Scientist: What surface of the target does this nanobody cover?

Colleague: A mostly helical face of an HPt domain-containing protein from Clostridia, where aromatic and aliphatic side chains lie among polar and charged ones. Every structure and outcome here is computed, and none is measured.

Scientist: The target sequence is: MDLNTILELKGAGVDIEGALRRFSGNSVLYEKFLKKFLTDSTFSQITKAFEGENREDALMATHTLKGVTANLGMDRLFNISSFMVDHIRADRFDEAAGAYPELEKAYKEICRILAND

The starting nanobody is: EVQLVESGGGLVQPGGSLRLSCAASGRTSYLDAMAWYRQAPGKGRELVAGIAFYIYEFYADSVKGRFTISRDNAKNTLYLQMNSLRPEDTAVYYCVASTRPGNFGIGVPAEDYDYWGQGTLVTVSS

In silico complex, binder last:
């Protein structure tokens, strides 16, 4: 992964050092998983779940995104998805749905950076 | 509570194939990582392959290109397709799972996985 991509990810709030500690310093595997994030259908599942107002699907897909982004160090996506999970669990589905535009914006930024490797 | 039950072990000739299955039951919604470990006679447990969530797969160097891990979300079942089997693949194979957010299960020591199956014996012999 080149230096410009590293700097852009850090500028987008990715905690690369924290993620590498979780990967026990295996930067090759970390980079492989970052690339897999581009093909991960979890975000499209979130979109479908909120469009269909399917509470159970929204909880599962958003929880998955929360776990993935926690491990990859994508702190902004983690914080937004964590907020959404908490509100779905508290029976406040509309509050979670209200955060979707911010989640989408953060998601597209990360994907733009990763696609320009 | 999660229960893991392996199946698919058996006797196979070198170069053969087997597919292991692991049925997970109970509270499976938050299993962040699942993996296969193996233990050959007189040896320690070693990681074979792991999968975080449904697509983040990793493999021990000794099995890369020969084994494929996958997970069926709808059936809560973990699979290990083992091709080009060798006598050194002979071991008891264990399905394991964790709810901990380690490095997708890669850095979690074997003794720290939350759930272990009973194991299924794979014997590769002519």

Numbering is sequential along each chain, with no antibody scheme. What happens in the first round, with binder Pro101 to Leu in CDR3?

Colleague: By the model, it is far less likely to bind. Pro101 only grazes target Asn71, and the variant has no reliable pose, so the contacts don't explain the drop. The start remains the incumbent, our best design so far.

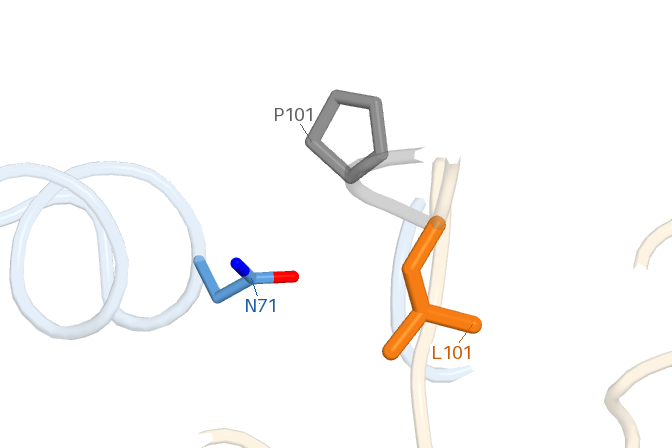
Pro101 to Leu is overlaid on the earlier pose near target Asn71, with the old side chain gray, the new orange and the target blue. Here and below, any dashes link polar atoms that lie close in one sampled model; the text counts only contacts that most of the models share.

Scientist: And Phe104 to His, in the same loop?

Colleague: Binding is predicted to be much less likely. Phe104 rests against target Phe23 and Asn71, and its backbone hydrogen-bonds to Asn71. The variant can't be placed with confidence; a smaller, polar ring probably suits that patch poorly.

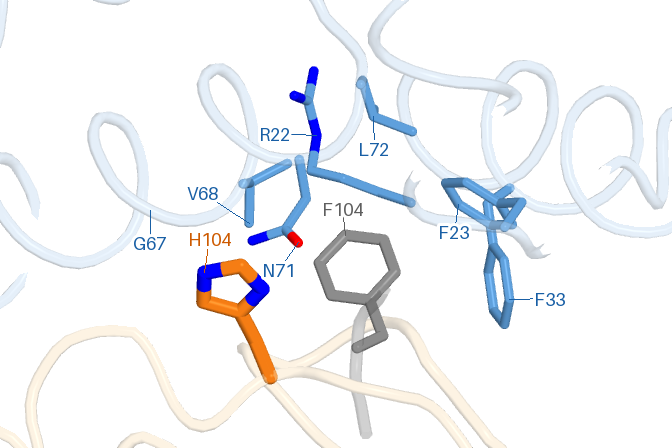
Phe104 to His is shown with target Phe23, Phe33, Val68, Asn71 and Leu72.

Scientist: What about Gly102 to Trp, also in CDR3?

Colleague: That is far less likely to bind, by the model. Gly102 has no stable target contact to lose, yet the variant's pose is uncertain. The loop may need glycine's flexibility or lack room for an indole.

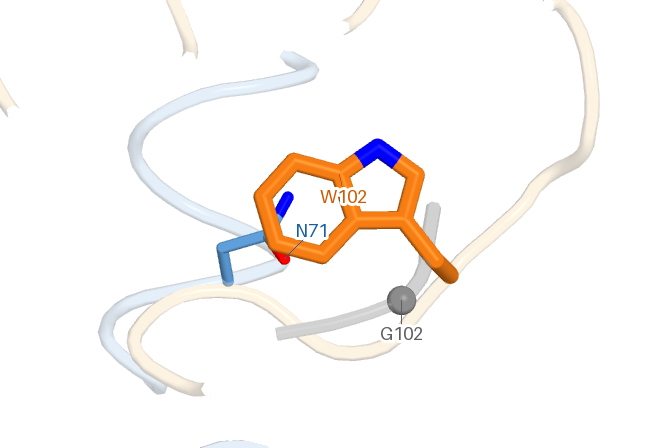
Gly102 to Trp is overlaid on the earlier pose near target Asn71.

Scientist: How does Phe53 to Met fare in CDR2?

Colleague: The model makes binding much less likely. Phe53 lies across target Thr64, Gly67 and Val68, where glycine leaves room on the helix for a flat ring. Methionine yields no dependable pose, perhaps because a flexible chain covers that spot less well.

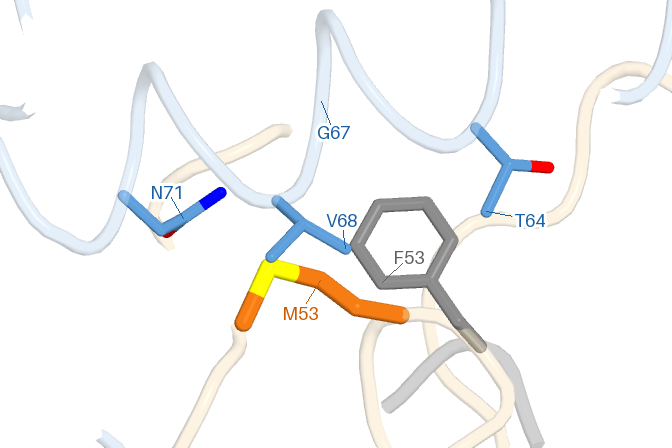
Phe53 to Met is overlaid on the earlier pose beside target Thr64, Gly67, Val68 and Asn71.

Scientist: And Tyr30 to Gln, in CDR1?

Colleague: Far less likely to bind, the model says. Tyr30 leans on target His63 and hydrogen-bonds to Arg89, while the variant has no clear placement. Glutamine can still form hydrogen bonds, so the missing ring is the likelier cause. The start is still the incumbent.

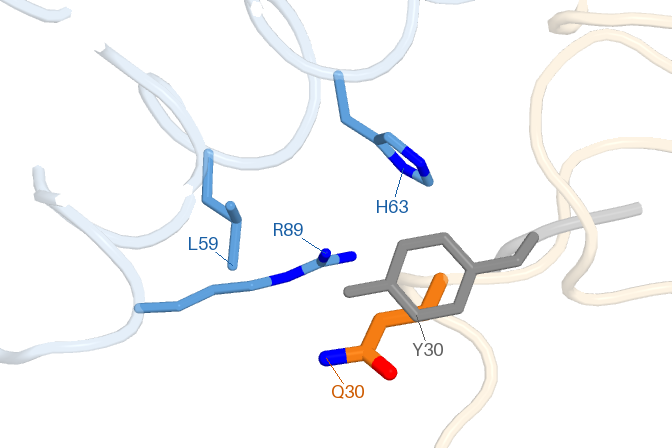
Tyr30 to Gln is shown with target Leu59, His63 and Arg89.

Scientist: What comes of Tyr30 to Trp together with Pro101 to Ala?

Colleague: The pair is more likely to bind, by the model, and becomes the incumbent. Trp30 gives up the bond to target Arg89 but covers Leu59 and Met60 as well as His63. Ala101 makes no persistent contact here, and binder Asp32 gains a hydrogen bond to target His63. Broader hydrophobic packing may help, though this round can't separate the two substitutions.

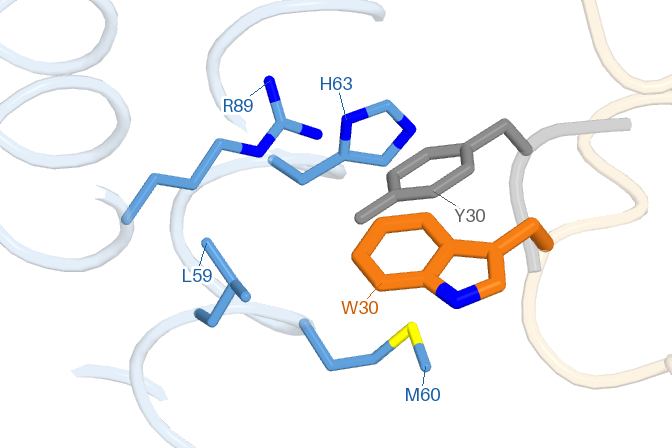
Tyr30 to Trp is shown with target Leu59, Met60, His63 and Arg89.

Scientist: What does Ala110 to Pro do in CDR3?

Colleague: It leaves the design about as likely to bind in the model. Neither residue stays in touch with the target, which fits that result. The incumbent keeps Ala110.

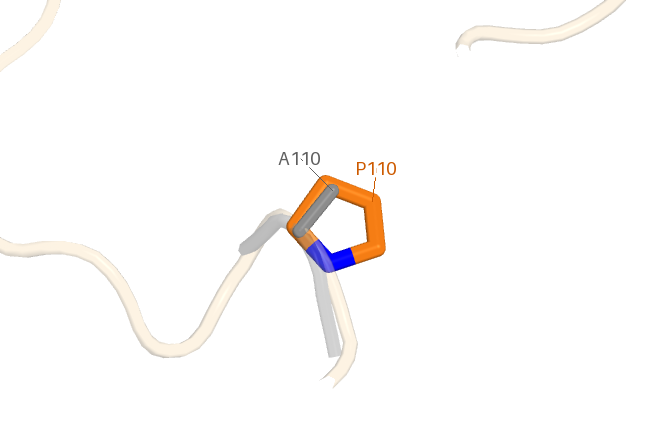
Ala110 to Pro is shown, with no target residue near enough to draw.

Scientist: And Trp30 to Phe, in CDR1?

Colleague: Binding is predicted to be more likely, so Phe30 is carried forward. It meets the same target residues, Leu59, Met60 and His63, so the contacts alone don't explain the gain. The smaller ring may fit more comfortably.

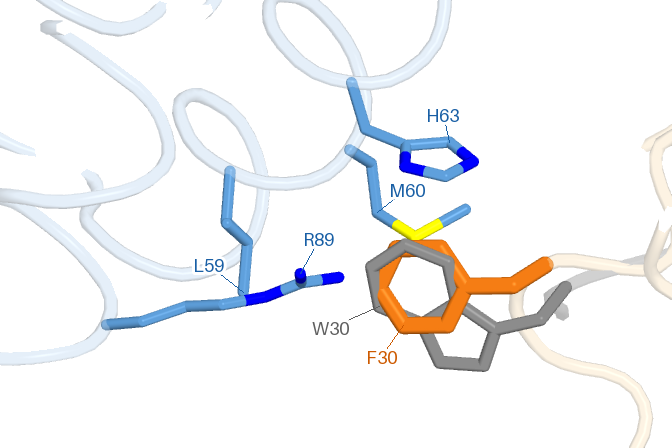
Trp30 to Phe is shown with target Leu59, Met60, His63 and Arg89.

Scientist: How about Tyr56 to Leu, in CDR2?

Colleague: By the model, this variant is much less likely to bind. Tyr56 nestles among target Phe33, Lys36, Asp40 and Val68 and hydrogen-bonds to Asp40. Leucine reaches only Phe33 and Asn71, and the nanobody shifts. Binder Ala101 and Asn103 lose the backbone hydrogen bonds they make to target Asn71 in the incumbent, and Asn103 loses its bond to the backbone of target Arg22. Tyrosine seems to anchor a pose that CDR3 also depends on.

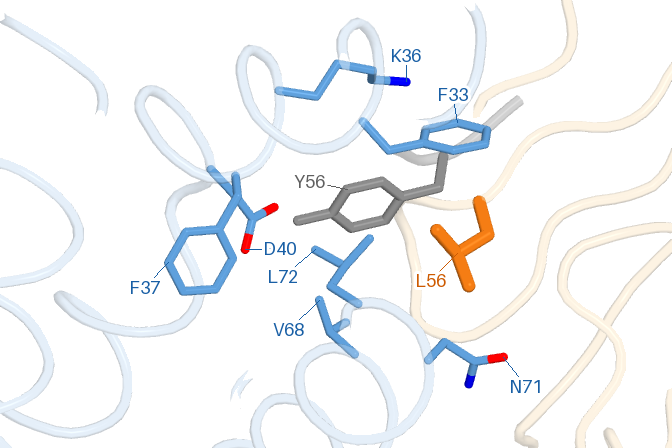
Tyr56 to Leu is shown with target Phe33, Lys36, Asp40, Val68 and Asn71.

Scientist: What about Ala101 to Pro with Asn103 to Ile, both in CDR3?

Colleague: Together they make binding far less likely in the model. Proline, which has no backbone NH, loses the bond to target Asn71 and just brushes His63 and Gly67. Ile103 only skims Asn71, whereas Asn103 bonds to it and both bonds to and rests on Arg22. Binder Asp32 also stops packing against target His63, and binder Phe104 against Val68 and Leu72. The loop probably sits less well, but neither substitution can take the blame alone.

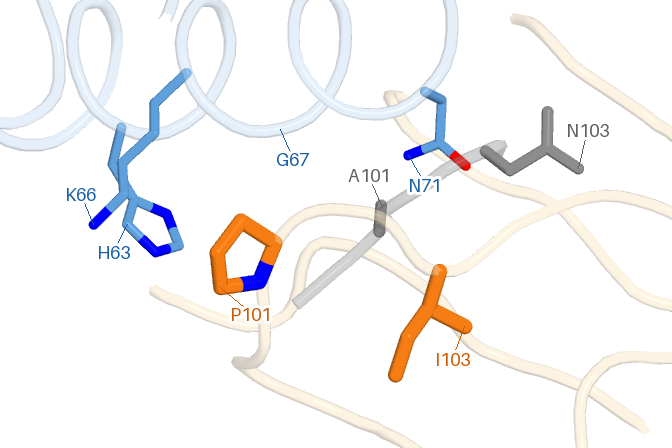
Ala101 to Pro and Asn103 to Ile are shown with target His63, Lys66, Gly67 and Asn71, with the old binder overlaid on the new pose.

Scientist: And Phe104 to Tyr?

Colleague: The predicted likelihood of binding falls sharply. In the incumbent, Phe104 is surrounded by target Phe23, Phe33, Val68, Asn71 and Leu72. Tyrosine gives no trustworthy pose, suggesting that this largely nonpolar pocket has no room or partner for a hydroxyl.

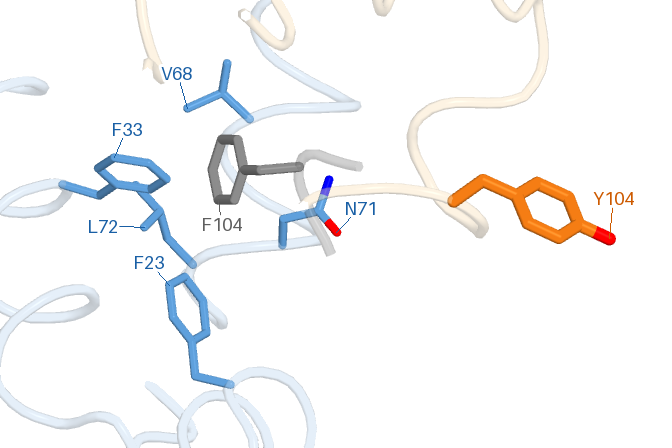
Phe104 to Tyr is overlaid on the earlier pose among target Phe23, Phe33, Val68, Asn71 and Leu72.

Scientist: What happens with Phe53 to Ser?

Colleague: It is much less likely to bind, by the model. The ring over target Thr64, Gly67 and Val68 is gone, and no convincing pose emerges. As with methionine, the loss of a broad, flat face may be responsible.

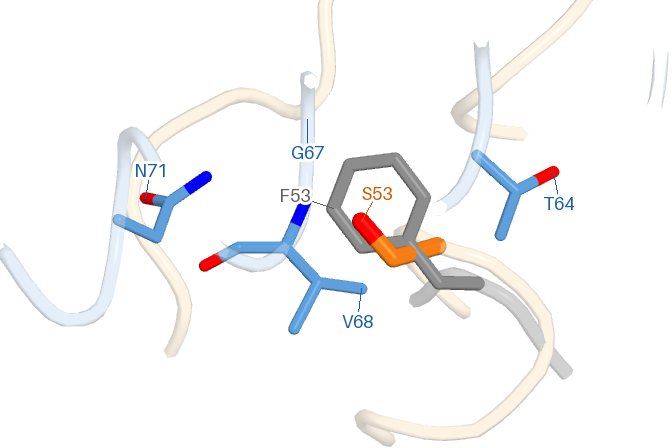
Phe53 to Ser is shown with target Thr64, Gly67, Val68 and Asn71.

Scientist: And Glu57 to Asp, in CDR2?

Colleague: The model finds it more likely to bind, making it the incumbent. Glu57 forms a salt bridge with target Lys36. Asp57 keeps that and adds a salt bridge and a backbone hydrogen bond to Lys32, while binder Tyr54 now rests on target Thr64. The shorter side chain seems to place its charge better between the lysines.

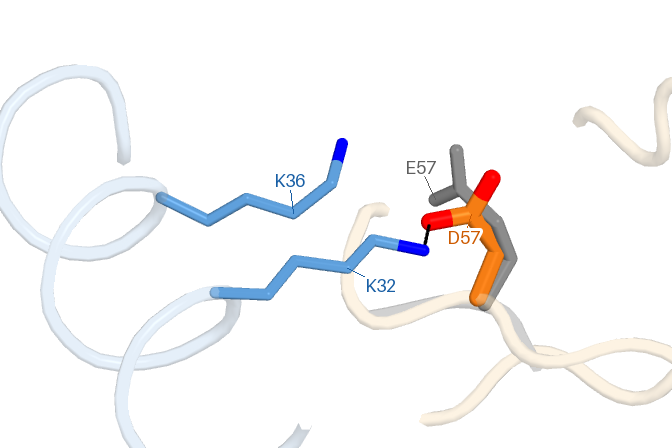
Glu57 to Asp is shown with target Lys32 and Lys36.

Scientist: How does Tyr56 to His do?

Colleague: Binding becomes far less likely, by the model, and the pose is unresolved. Histidine is aromatic and can hydrogen-bond, but it may be too short to reach target Asp40 while covering Phe33 and Val68 as tyrosine does.

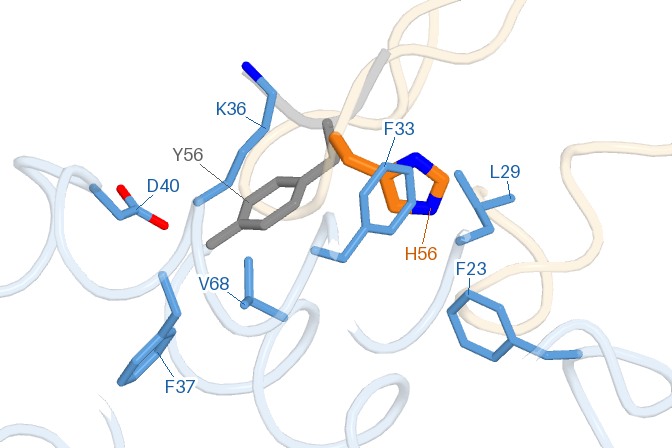
Tyr56 to His is overlaid on the earlier pose with target Phe33, Lys36, Asp40 and Val68.

Scientist: And Phe53 to Ser combined with Phe104 to Ile?

Colleague: That design is predicted to be far less likely to bind, so the incumbent stands. It loses the rings over target Gly67 and beside Phe23 and can't be placed reliably. Ser53 already does badly alone, so the effect of Ile104 is unknown.

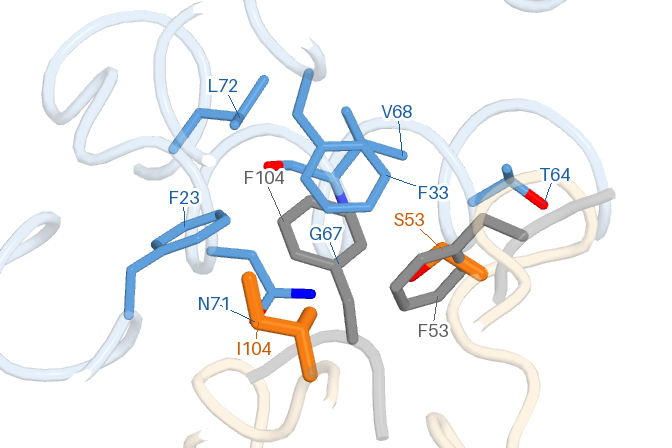
Phe53 to Ser and Phe104 to Ile are shown with target Phe23, Phe33, Thr64, Gly67, Val68 and Leu72.

Scientist: Which design ranks highest overall?

Colleague: The one carrying Tyr30 to Phe, Glu57 to Asp and Pro101 to Ala. By the model, it is far more likely to bind than the start, and its interface is predicted with confidence.

Its sequence is: EVQLVESGGGLVQPGGSLRLSCAASGRTSFLDAMAWYRQAPGKGRELVAGIAFYIYDFYADSVKGRFTISRDNAKNTLYLQMNSLRPEDTAVYYCVASTRAGNFGIGVPAEDYDYWGQGTLVTVSS

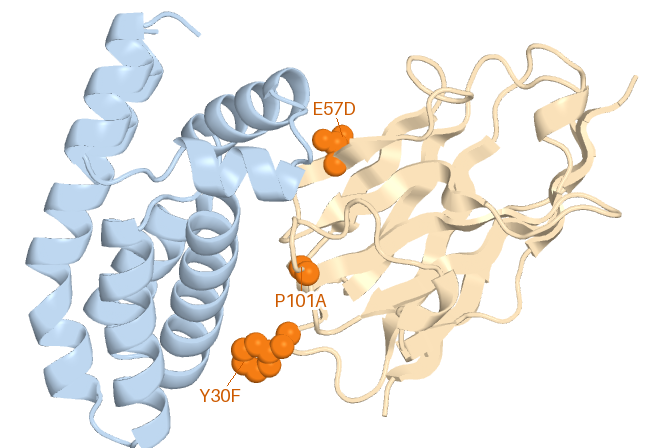
The whole final complex has the target in pale blue, the binder in pale orange and the side chains that differ from the start as orange spheres.

Scientist: So what does this target want from a binder?

Colleague: The predictions favor aromatic rings from all three loops. Binder Phe30 covers target Leu59, Met60 and His63, with no need for a bond to Arg89. Binder Phe53 lies over target Gly67, Tyr56 combines packing with a hydrogen bond to target Asp40, and Phe104 fills the pocket lined by target Phe23, Phe33, Val68 and Leu72.

Around those rings, they favor a short acid at binder position 57, facing target Lys32 and Lys36. They also favor a CDR3 with Ala101, Gly102 and Asn103, which bonds to target Asn71 and Arg22, although the individual worth of Ala101 and Asn103 is not isolated.

They argue against leucine at 101, tryptophan at 102 and nonaromatic replacements at 30, 53 or 56. Even a similar ring can be a poor substitute in the model, so avoid histidine at 56, and histidine or tyrosine at 104.